# Nanobody mutations against a BrnT family toxin

The target is a BrnT family toxin from Alphaproteobacteria.

Target sequence: MFSYDDDKREQTLRKHGIDFLDAAEVFASEHLLLPARSEIEQRQIAIGYVEGIAIAVVFTIRDDSIRIITARRARKNEREAYHTHVAQRDAENEKPN

Starting nanobody, numbered sequentially along the chain: DVQLVESGGGLVQAGGSLRVSCAASGRTSSILFMGWFRQAPGKEREFVAAILWSSGSTYYADSVKGRFTISRDSAKNTVYLQMNSLKPEDTAVYYCAAIVRPGGRSVTSEERYDYWGQGTQVTVSS

Structure prediction before any mutation:
């Protein structure tokens, strides 16, 4: 189960065109996890594709569940890191015969 | 910790229908996804379906899309797999599985899943 702040969901939808409910689907496909800077809690960023669009979802773990802080389109360097990550994982899974 | 118990397996004729269930207990508030995998004799375990617990968004293997439906009852912490138009190649042990961590991998990867049930046998006869 995941949670979020209702006002932040509305603001993010207006600003970036991304609904948190759709953004949560990033956790269903291959995604790259990166640390995110925060003064008050440990946050992470999930980079992945939802319906063909690369997004970055900033989240934290609270009470053993995911809390979405914000979501946006992934930046060029984040998309490149994602593709490198997936390529490395695919190479490790293709073991010699 | 999360405990998973499958039920509802059995013998069914080709073209028939069957519903399997999986009840979760323990630290169920941490569940992000629930899913089903299956393993036929002599084959590797393969992804069947998953559901995002919070929203009910569903994901299916191509081989079952249009025939199988995953659903949930949040109040009972139970996931269901309704299997219609069953074929002999659907014969397998069906495993329930749960995801509680962010993980990095797709829901189609069995290593993504943190907890597993013991399985329930589904046999489809010609």
């Amino acid at each position: 189960m995941f949670s979020y702040d209702d006002d932040k969901r509305e603001q993010t939808l207006r600003k970036h065109g991304i609904d948190f409910l759709d953004a949560a689907e990033v956790f269903a496909s291959e995604h790259l996890l990166l640390p995110a800077r925060s003064e008050i809690e440990q946050r992470q960023i999930a980079i992945g594709y939802v319906e063909g669009i690369a997004i970055a979802v900033v989240f934290t773990i609270r009470d053993d569940s995911i809390r979405i802080i914000t979501a946006r389109r992934a930046r060029k360097n984040e998309r490149e890191a994602y593709h490198t990550h997936v390529a490395q994982r695919d190479a490790e899974n293709e073991k010699p015969n | 910790d999360v405990q998973l118990v499958e039920s509802g397996g059995g013998l069914v004729q080709a073209g028939g229908s069957l519903r399997v269930s999986c009840a979760a207990s323990g630290r169920t508030s941490s569940i992000l996804f629930m899913g089903w995998f299956r393993q036929a004799p002599g084959k590797e375990r393969e992804f069947v379906a998953a559901i995002l617990w919070s929203s009910g968004s569903t994901y299916y293997a191509d081989s079952v899309k249009g025939r199988f439906t995953i659903s949930r009852d949040s109040a009972k912490n139970t996931v269901y797999l309704q299997m219609n138009s069953l074929k002999p190649e659907d014969t397998a042990v069906y495993y329930c599985a749960a995801i509680v961590r962010p993980g990095g991998r797709s829901v189609t990867s069995e290593e993504r899943y943190d907890y597993w049930g013991q399985g329930t046998q589904v046999t489809v006869s010609s």

All structures and effects described here are computational predictions, and none has been confirmed by experiment.

## Trial 1: Gly104 to Lys, Arg105 to Ser, Arg112 to Asn

These CDR3 mutations rank far worse than the starting design, which remains the template (the best design so far). In the template, the Gly104 backbone hydrogen-bonds to target His31, Arg105 lies against the like-charged target Arg89, and Arg112 hydrogen-bonds to the backbone of target Phe27. The variant has no reliable placement. A lysine may crowd the close approach to His31, although no mutation is isolated.

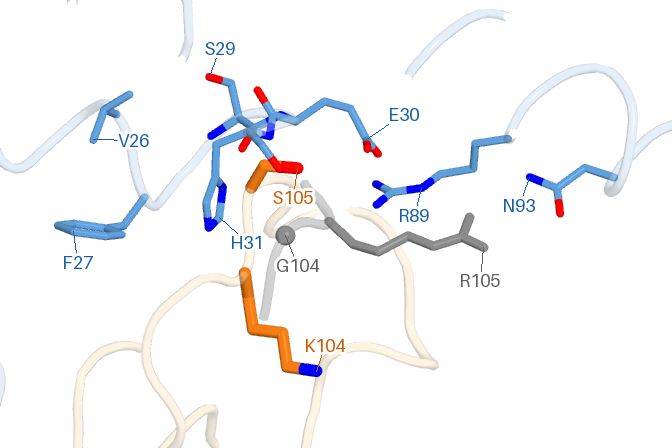
Arg105 to Ser and Gly104 to Lys, overlaid on the template's pose near target His31 and Arg89, with old side chains gray, new ones orange and target residues blue. Throughout, dashed lines are the polar contacts of just the one model drawn; the text goes by what most predictions agree on, which may be fewer bonds.

## Trial 2: Ser54 to Arg, Gly103 to Ser, Val107 to Ile

This combination is predicted to bind better and becomes the template. In CDR2, Ser54 touches only target Phe2, whereas arginine lies along Met1, Phe2 and Tyr4, hydrogen-bonding to the Phe2 backbone and to Tyr4. Position 103 stays peripheral, Ile107 keeps valine's packing and backbone hydrogen bond with target Ala28, and Pro102 loses a hydrogen bond to target His31. The wider reach at position 54 is a plausible but unproven source of the gain.

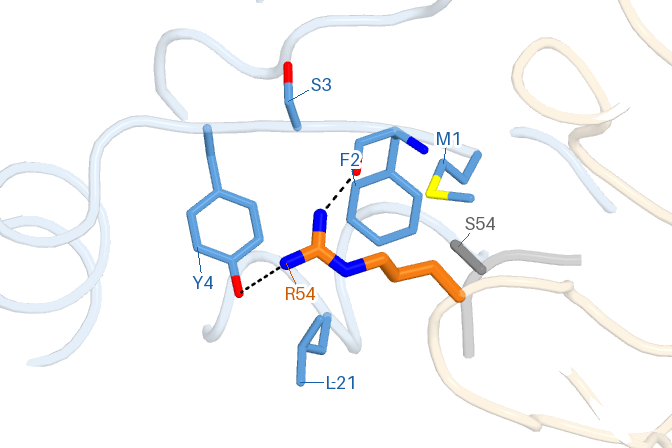
Ser54 to Arg, with target Met1, Phe2 and Tyr4.

## Trial 3: Tyr59 to Ser

This single mutation is expected to reduce affinity sharply and is discarded. Tyr59 rests on Ala28 in a target helix, while serine makes no persistent contact. The large ring probably covers a nonpolar spot that serine cannot reach.

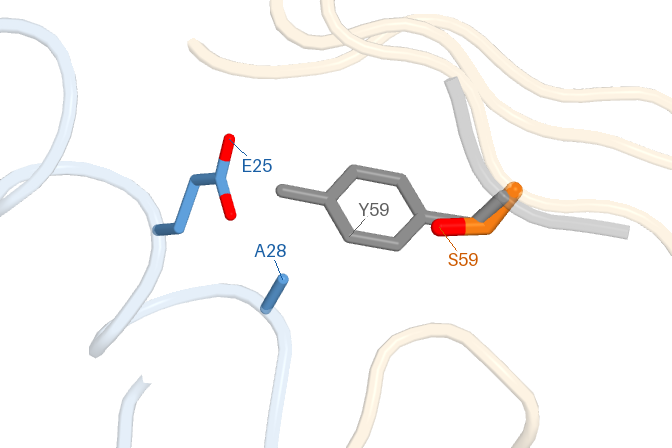
Tyr59 to Ser, with target Glu25 and Ala28.

## Trial 4: Ser29 to Gly, Phe33 to Trp, Ser103 to Met

Predicted binding is much weaker with these mutations, so the template stands. In CDR1, Ser29 shares a backbone hydrogen bond with target Met1, and Phe33 sits against target Phe27 and Ala28. Ser103 only grazes the target. The variant's position is uncertain, perhaps because tryptophan overfills the Phe33 site or glycine loosens the loop.

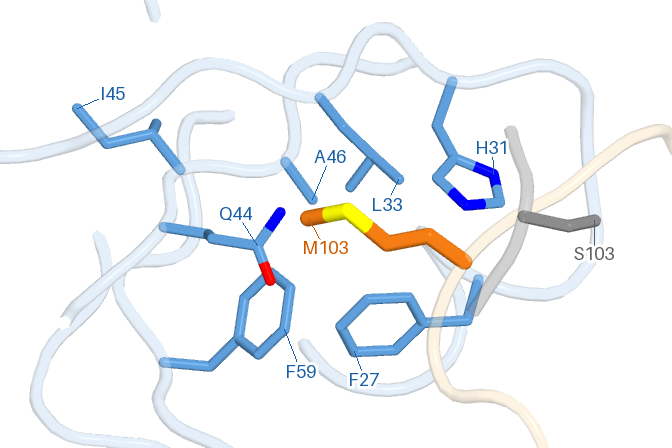
Ser103 to Met, overlaid on the template's pose near target His31 and Leu33.

## Trial 5: Ser55 to Tyr

Tyrosine at this CDR2 position ranks far worse and is not kept. Ser55 just brushes target Leu21, and the variant cannot be placed with confidence. Although serine contributes little contact, there may be no room here for an aromatic ring.

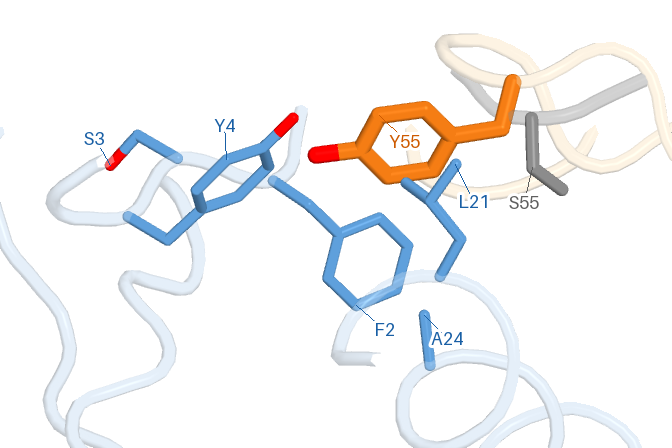
Ser55 to Tyr, with target Tyr4, Leu21 and Ala24.

## Trial 6: Ser30 to Thr, Ser106 to Tyr, Arg112 to Phe

The triple mutant underperforms the template by a wide margin in silico and is dropped. Ser30 contacts target Asp64, and Arg112 bonds to the target Phe27 backbone. Ser106 nestles against target Ser29 and Glu30, with a backbone hydrogen bond to the latter. No dependable complex emerges. Tyrosine may be too bulky beside this target loop, but the other mutations could also contribute.

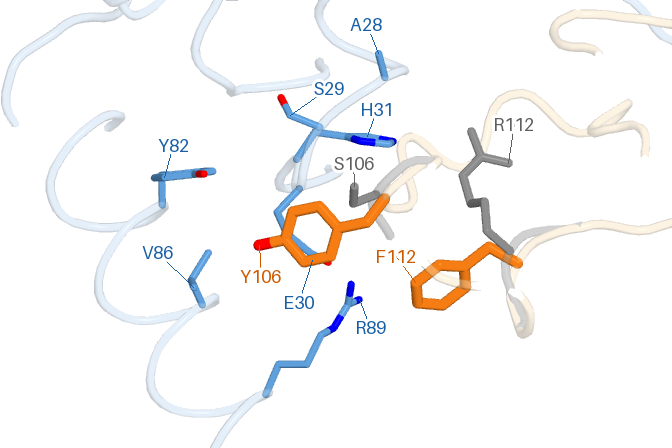
Ser106 to Tyr and Arg112 to Phe, overlaid on the template's pose near target Ser29, Glu30 and Arg89.

## Trial 7: Arg27 to Thr, Ser103 to Gln, Arg112 to Ile

Together these mutations are expected to enhance affinity, and all are carried forward. Thr27 gives up arginine's salt bridge to target Asp64, and Ile112 gives up the hydrogen bond to target Phe27. Gln103, like serine, only skims target His31 and Leu33, while Ser106 stops packing against target Glu30. The contacts do not explain the gain, but they suggest that both arginines are dispensable.

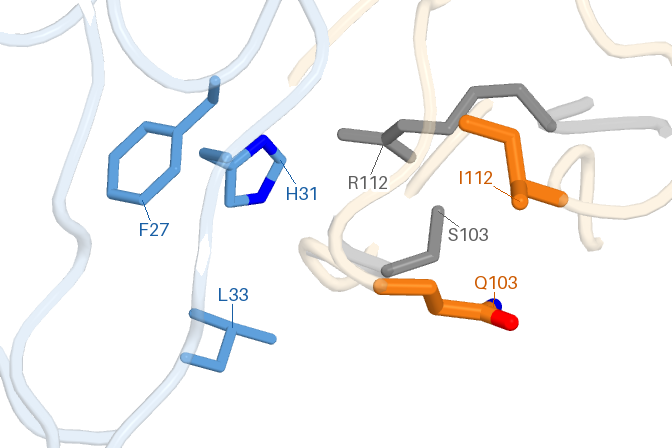
Ser103 to Gln and Arg112 to Ile, with target Phe27, His31 and Leu33.

## Trial 8: Arg54 to Leu

Leucine outperforms arginine in silico and enters the template. It forgoes arginine's hydrogen bonds and contact with target Met1, keeps the packing against Phe2 and Tyr4, and adds Leu21. Elsewhere, Pro102 gains contact with target Leu33, and Ile31 loses its backbone hydrogen bond to target Met1. This aromatic and aliphatic patch appears to reward nonpolar packing more than hydrogen bonding.

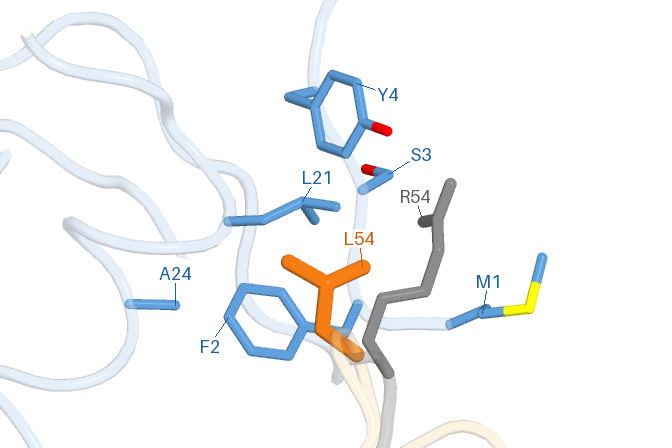
Arg54 to Leu, with target Phe2, Tyr4 and Leu21.

## Trial 9: Arg105 to Asn, Ser106 to Asn, Ile107 to Leu

This CDR3 variant is predicted to bind far worse and is set aside. Position 105 remains marginal, and Leu107 preserves isoleucine's contacts with target Ala28. Asn106 still touches target Ser29 but lacks the backbone hydrogen bond to Glu30. That loss may matter, though the contacts change little for so large a drop.

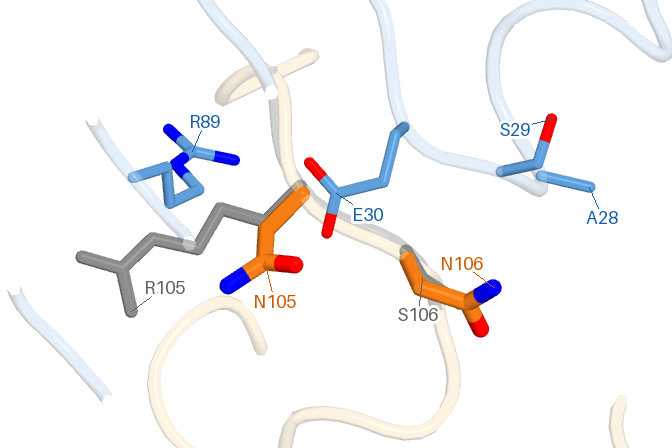
Arg105 to Asn and Ser106 to Asn, with target Ser29, Glu30 and Arg89.

## Trial 10: Arg101 to Ala, Arg105 to Phe, Ile107 to Asp

These mutations rank well below the template, which is retained. Arg101 lies against target Ile61 and forms a salt bridge and a hydrogen bond with target Asp64, whereas Arg105 makes only glancing contact. The variant has no credible binding mode. Alanine cannot pair with Asp64, and aspartate brings charge to where Ile107 covers target Ala28, so either could be responsible.

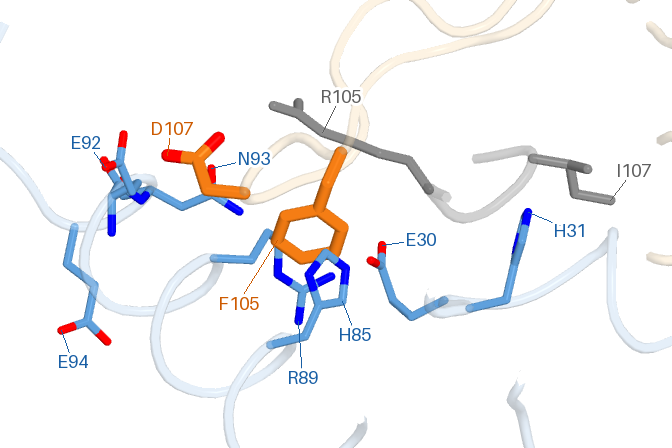
Arg105 to Phe and Ile107 to Asp, overlaid on the template's pose near target Glu30, His31 and Arg89.

## Trial 11: Ser57 to Tyr

With this mutation alone, predicted binding is much weaker, and serine stays. Ser57 in CDR2 hydrogen-bonds to Glu25 in a target helix, while the variant finds no well-defined position. Tyrosine also has a hydroxyl, but probably holds it too far out to make the same bond.

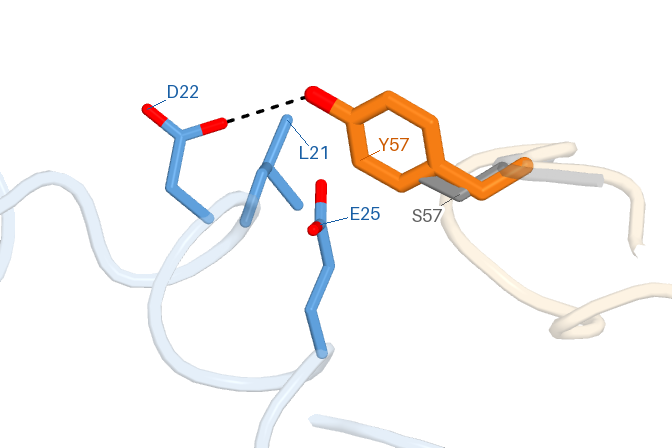
Ser57 to Tyr, with target Leu21, Asp22 and Glu25.

## Trial 12: Ser29 to Met, Gly104 to Arg, Arg105 to Tyr

This set is expected to reduce affinity greatly and is not adopted. The template's backbone hydrogen bonds, from Ser29 to target Met1 and from Gly104 to target His31, give way to an uncertain complex. Arg105 has little contact to lose. As in trial 1, a side chain at position 104 may obstruct the backbone's approach.

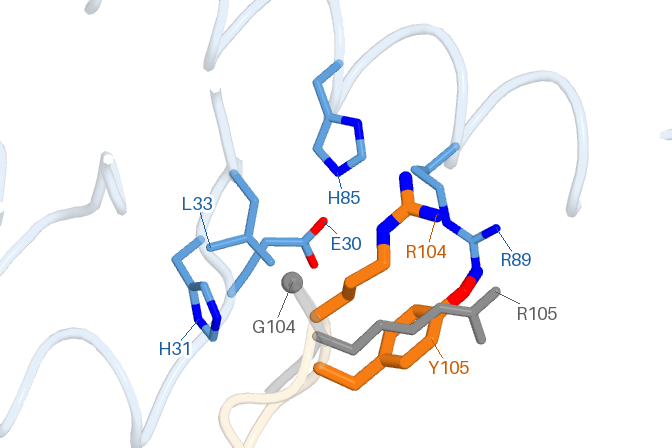
Arg105 to Tyr and Gly104 to Arg, with target Glu30, His31 and Leu33.

## Trial 13: Ser30 to Tyr, Leu32 to Trp, Pro102 to Ile

The variant with these larger residues ranks far worse, leaving the template unchanged. Trp32 keeps leucine's contacts with target Phe2, Phe27 and Ile66, and Ile102 keeps proline's with target Phe27, His31, Leu33, Phe59 and Ile66. Tyr30 adds a hydrogen bond to target Asp64, and Ser106 regains packing against target Glu30. However, Arg101 loses its contact with target Ile61 and its bond to the Asp64 backbone. Extra bulk, or the loss of proline's rigidity, may shift CDR3.

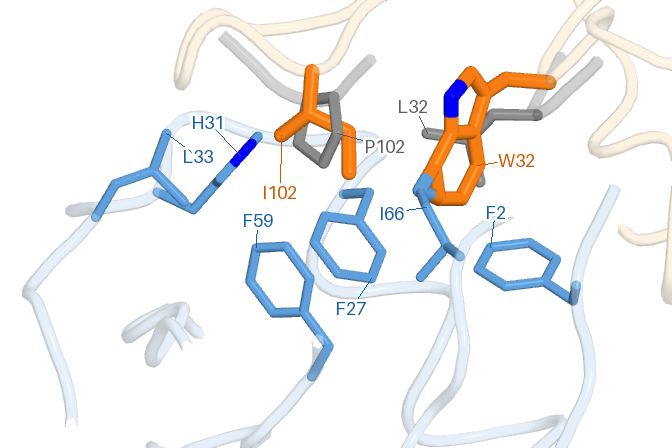
Pro102 to Ile and Leu32 to Trp, with target Phe2, Phe27, Phe59 and Ile66.

## Trial 14: Ser29 to Glu, Ser55 to Asp, Ser106 to Arg

Replacing these serines with charged residues is predicted to weaken binding greatly, and none is kept. In the template, Ser29 bonds to target Met1, Ser55 now rests on target Leu21, and Ser106 meets target Ser29 and Glu30. The variant cannot be positioned reliably. Aspartate beside the nonpolar Leu21 and a long arginine at position 106 are both possible causes.

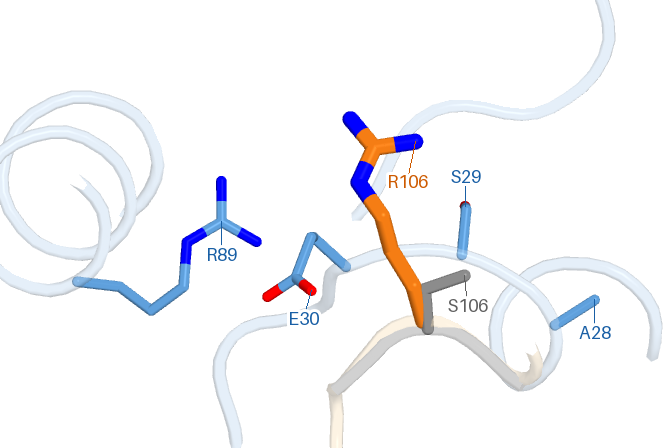
Ser106 to Arg, overlaid on the template's pose near target Ser29 and Glu30.

## Trial 15: Gln103 to Glu, Gly104 to Val, Ile107 to Pro

These mutations underperform heavily in silico, and the template carries on. Gln103 is peripheral, but Gly104 and Ile107 hydrogen-bond through their backbones to target His31 and Ala28, respectively. The modelled complex is no longer trustworthy. Branched valine may not fit the glycine site, and proline has no amide hydrogen to donate.

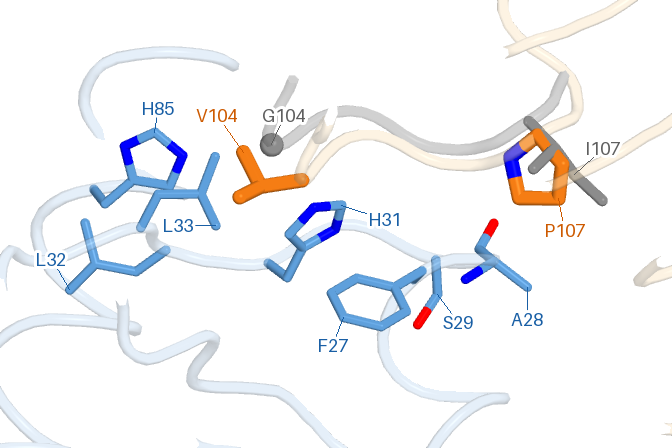
Gly104 to Val and Ile107 to Pro, overlaid on the template's pose near target Ala28 and His31.

## Trial 16: Phe33 to Leu, Leu54 to Ala, Ser106 to Lys

This variant is predicted to bind much worse and is discarded. Phe33 covers target Phe27 and Ala28, Leu54 covers target Phe2, Tyr4 and Leu21, and Ser106 adjoins target Ser29. With the mutations, no convincing arrangement is found. Smaller side chains probably underfill both nonpolar sites, although lysine may share the blame.

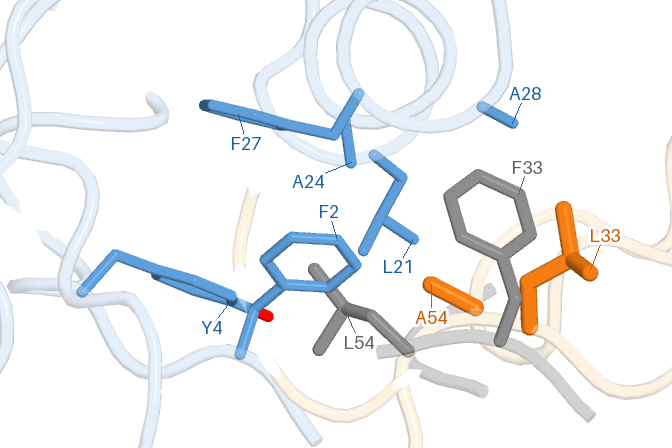
Leu54 to Ala and Phe33 to Leu, with target Phe2, Tyr4, Leu21 and Phe27.

## Trial 17: Leu32 to Phe, Arg101 to Ile, Arg105 to Glu

The combination ranks far worse and is not carried forward. Phe32 keeps leucine's partners, and position 105 stays marginal. Ile101 still touches target Ile61 but forfeits the salt bridge and hydrogen bond to Asp64. Pro102 also loses target His31 and Leu33, and Ser106 its bond to target Glu30. This suggests that Arg101 helps seat CDR3, though glutamate near target Glu30 could also be unfavorable.

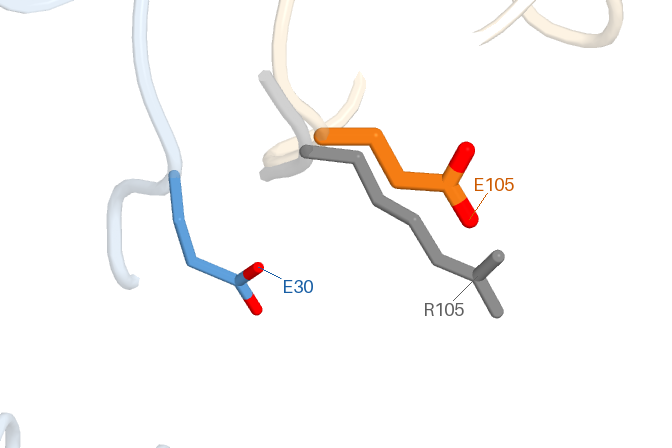
Arg105 to Glu, with target Glu30.

## Final design and target preferences

The best design is the template from trial 8, which ranks far better than the start and has a confidently predicted interface. It carries Arg27 to Thr, Ser54 to Leu, Gly103 to Gln, Val107 to Ile and Arg112 to Ile.

Final sequence: DVQLVESGGGLVQAGGSLRVSCAASGTTSSILFMGWFRQAPGKEREFVAAILWLSGSTYYADSVKGRFTISRDSAKNTVYLQMNSLKPEDTAVYYCAAIVRPQGRSITSEEIYDYWGQGTQVTVSS

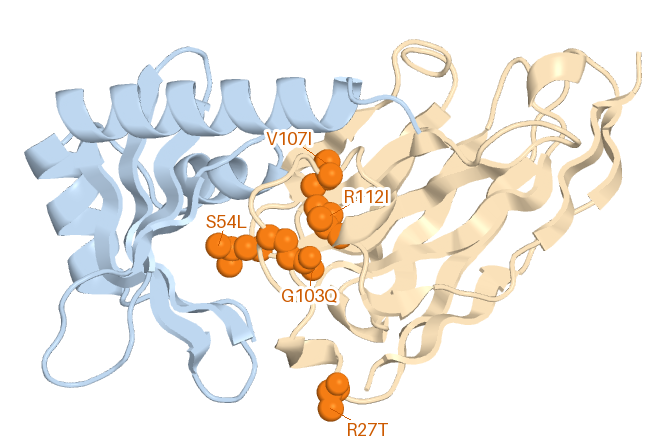
The final complex, with the target pale blue, the nanobody pale orange and side chains that differ from the start as orange spheres.

Single mutations give the clearest guidance. The predictions favor a nonpolar leucine at binder position 54 against target Phe2, Tyr4 and Leu21, a large ring at 59 over Ala28, and serine over tyrosine at 55 and 57, where Ser57 bonds to Glu25.

Combined mutations support the rest less directly. The predictions favor keeping binder Leu32, Phe33 and Pro102 on the hydrophobic surface around target Phe27, and Arg101 paired with target Asp64. They also favor glycine at 104, serine at 106 and a β-branched nonpolar residue at 107, whose backbones bond to target His31, Glu30 and Ala28. Positions 27, 103 and 112 accept some change. The mutations to avoid appear to be those that add bulk or charge at the closely fitted glycine and serines, or that shrink the side chains covering nonpolar patches.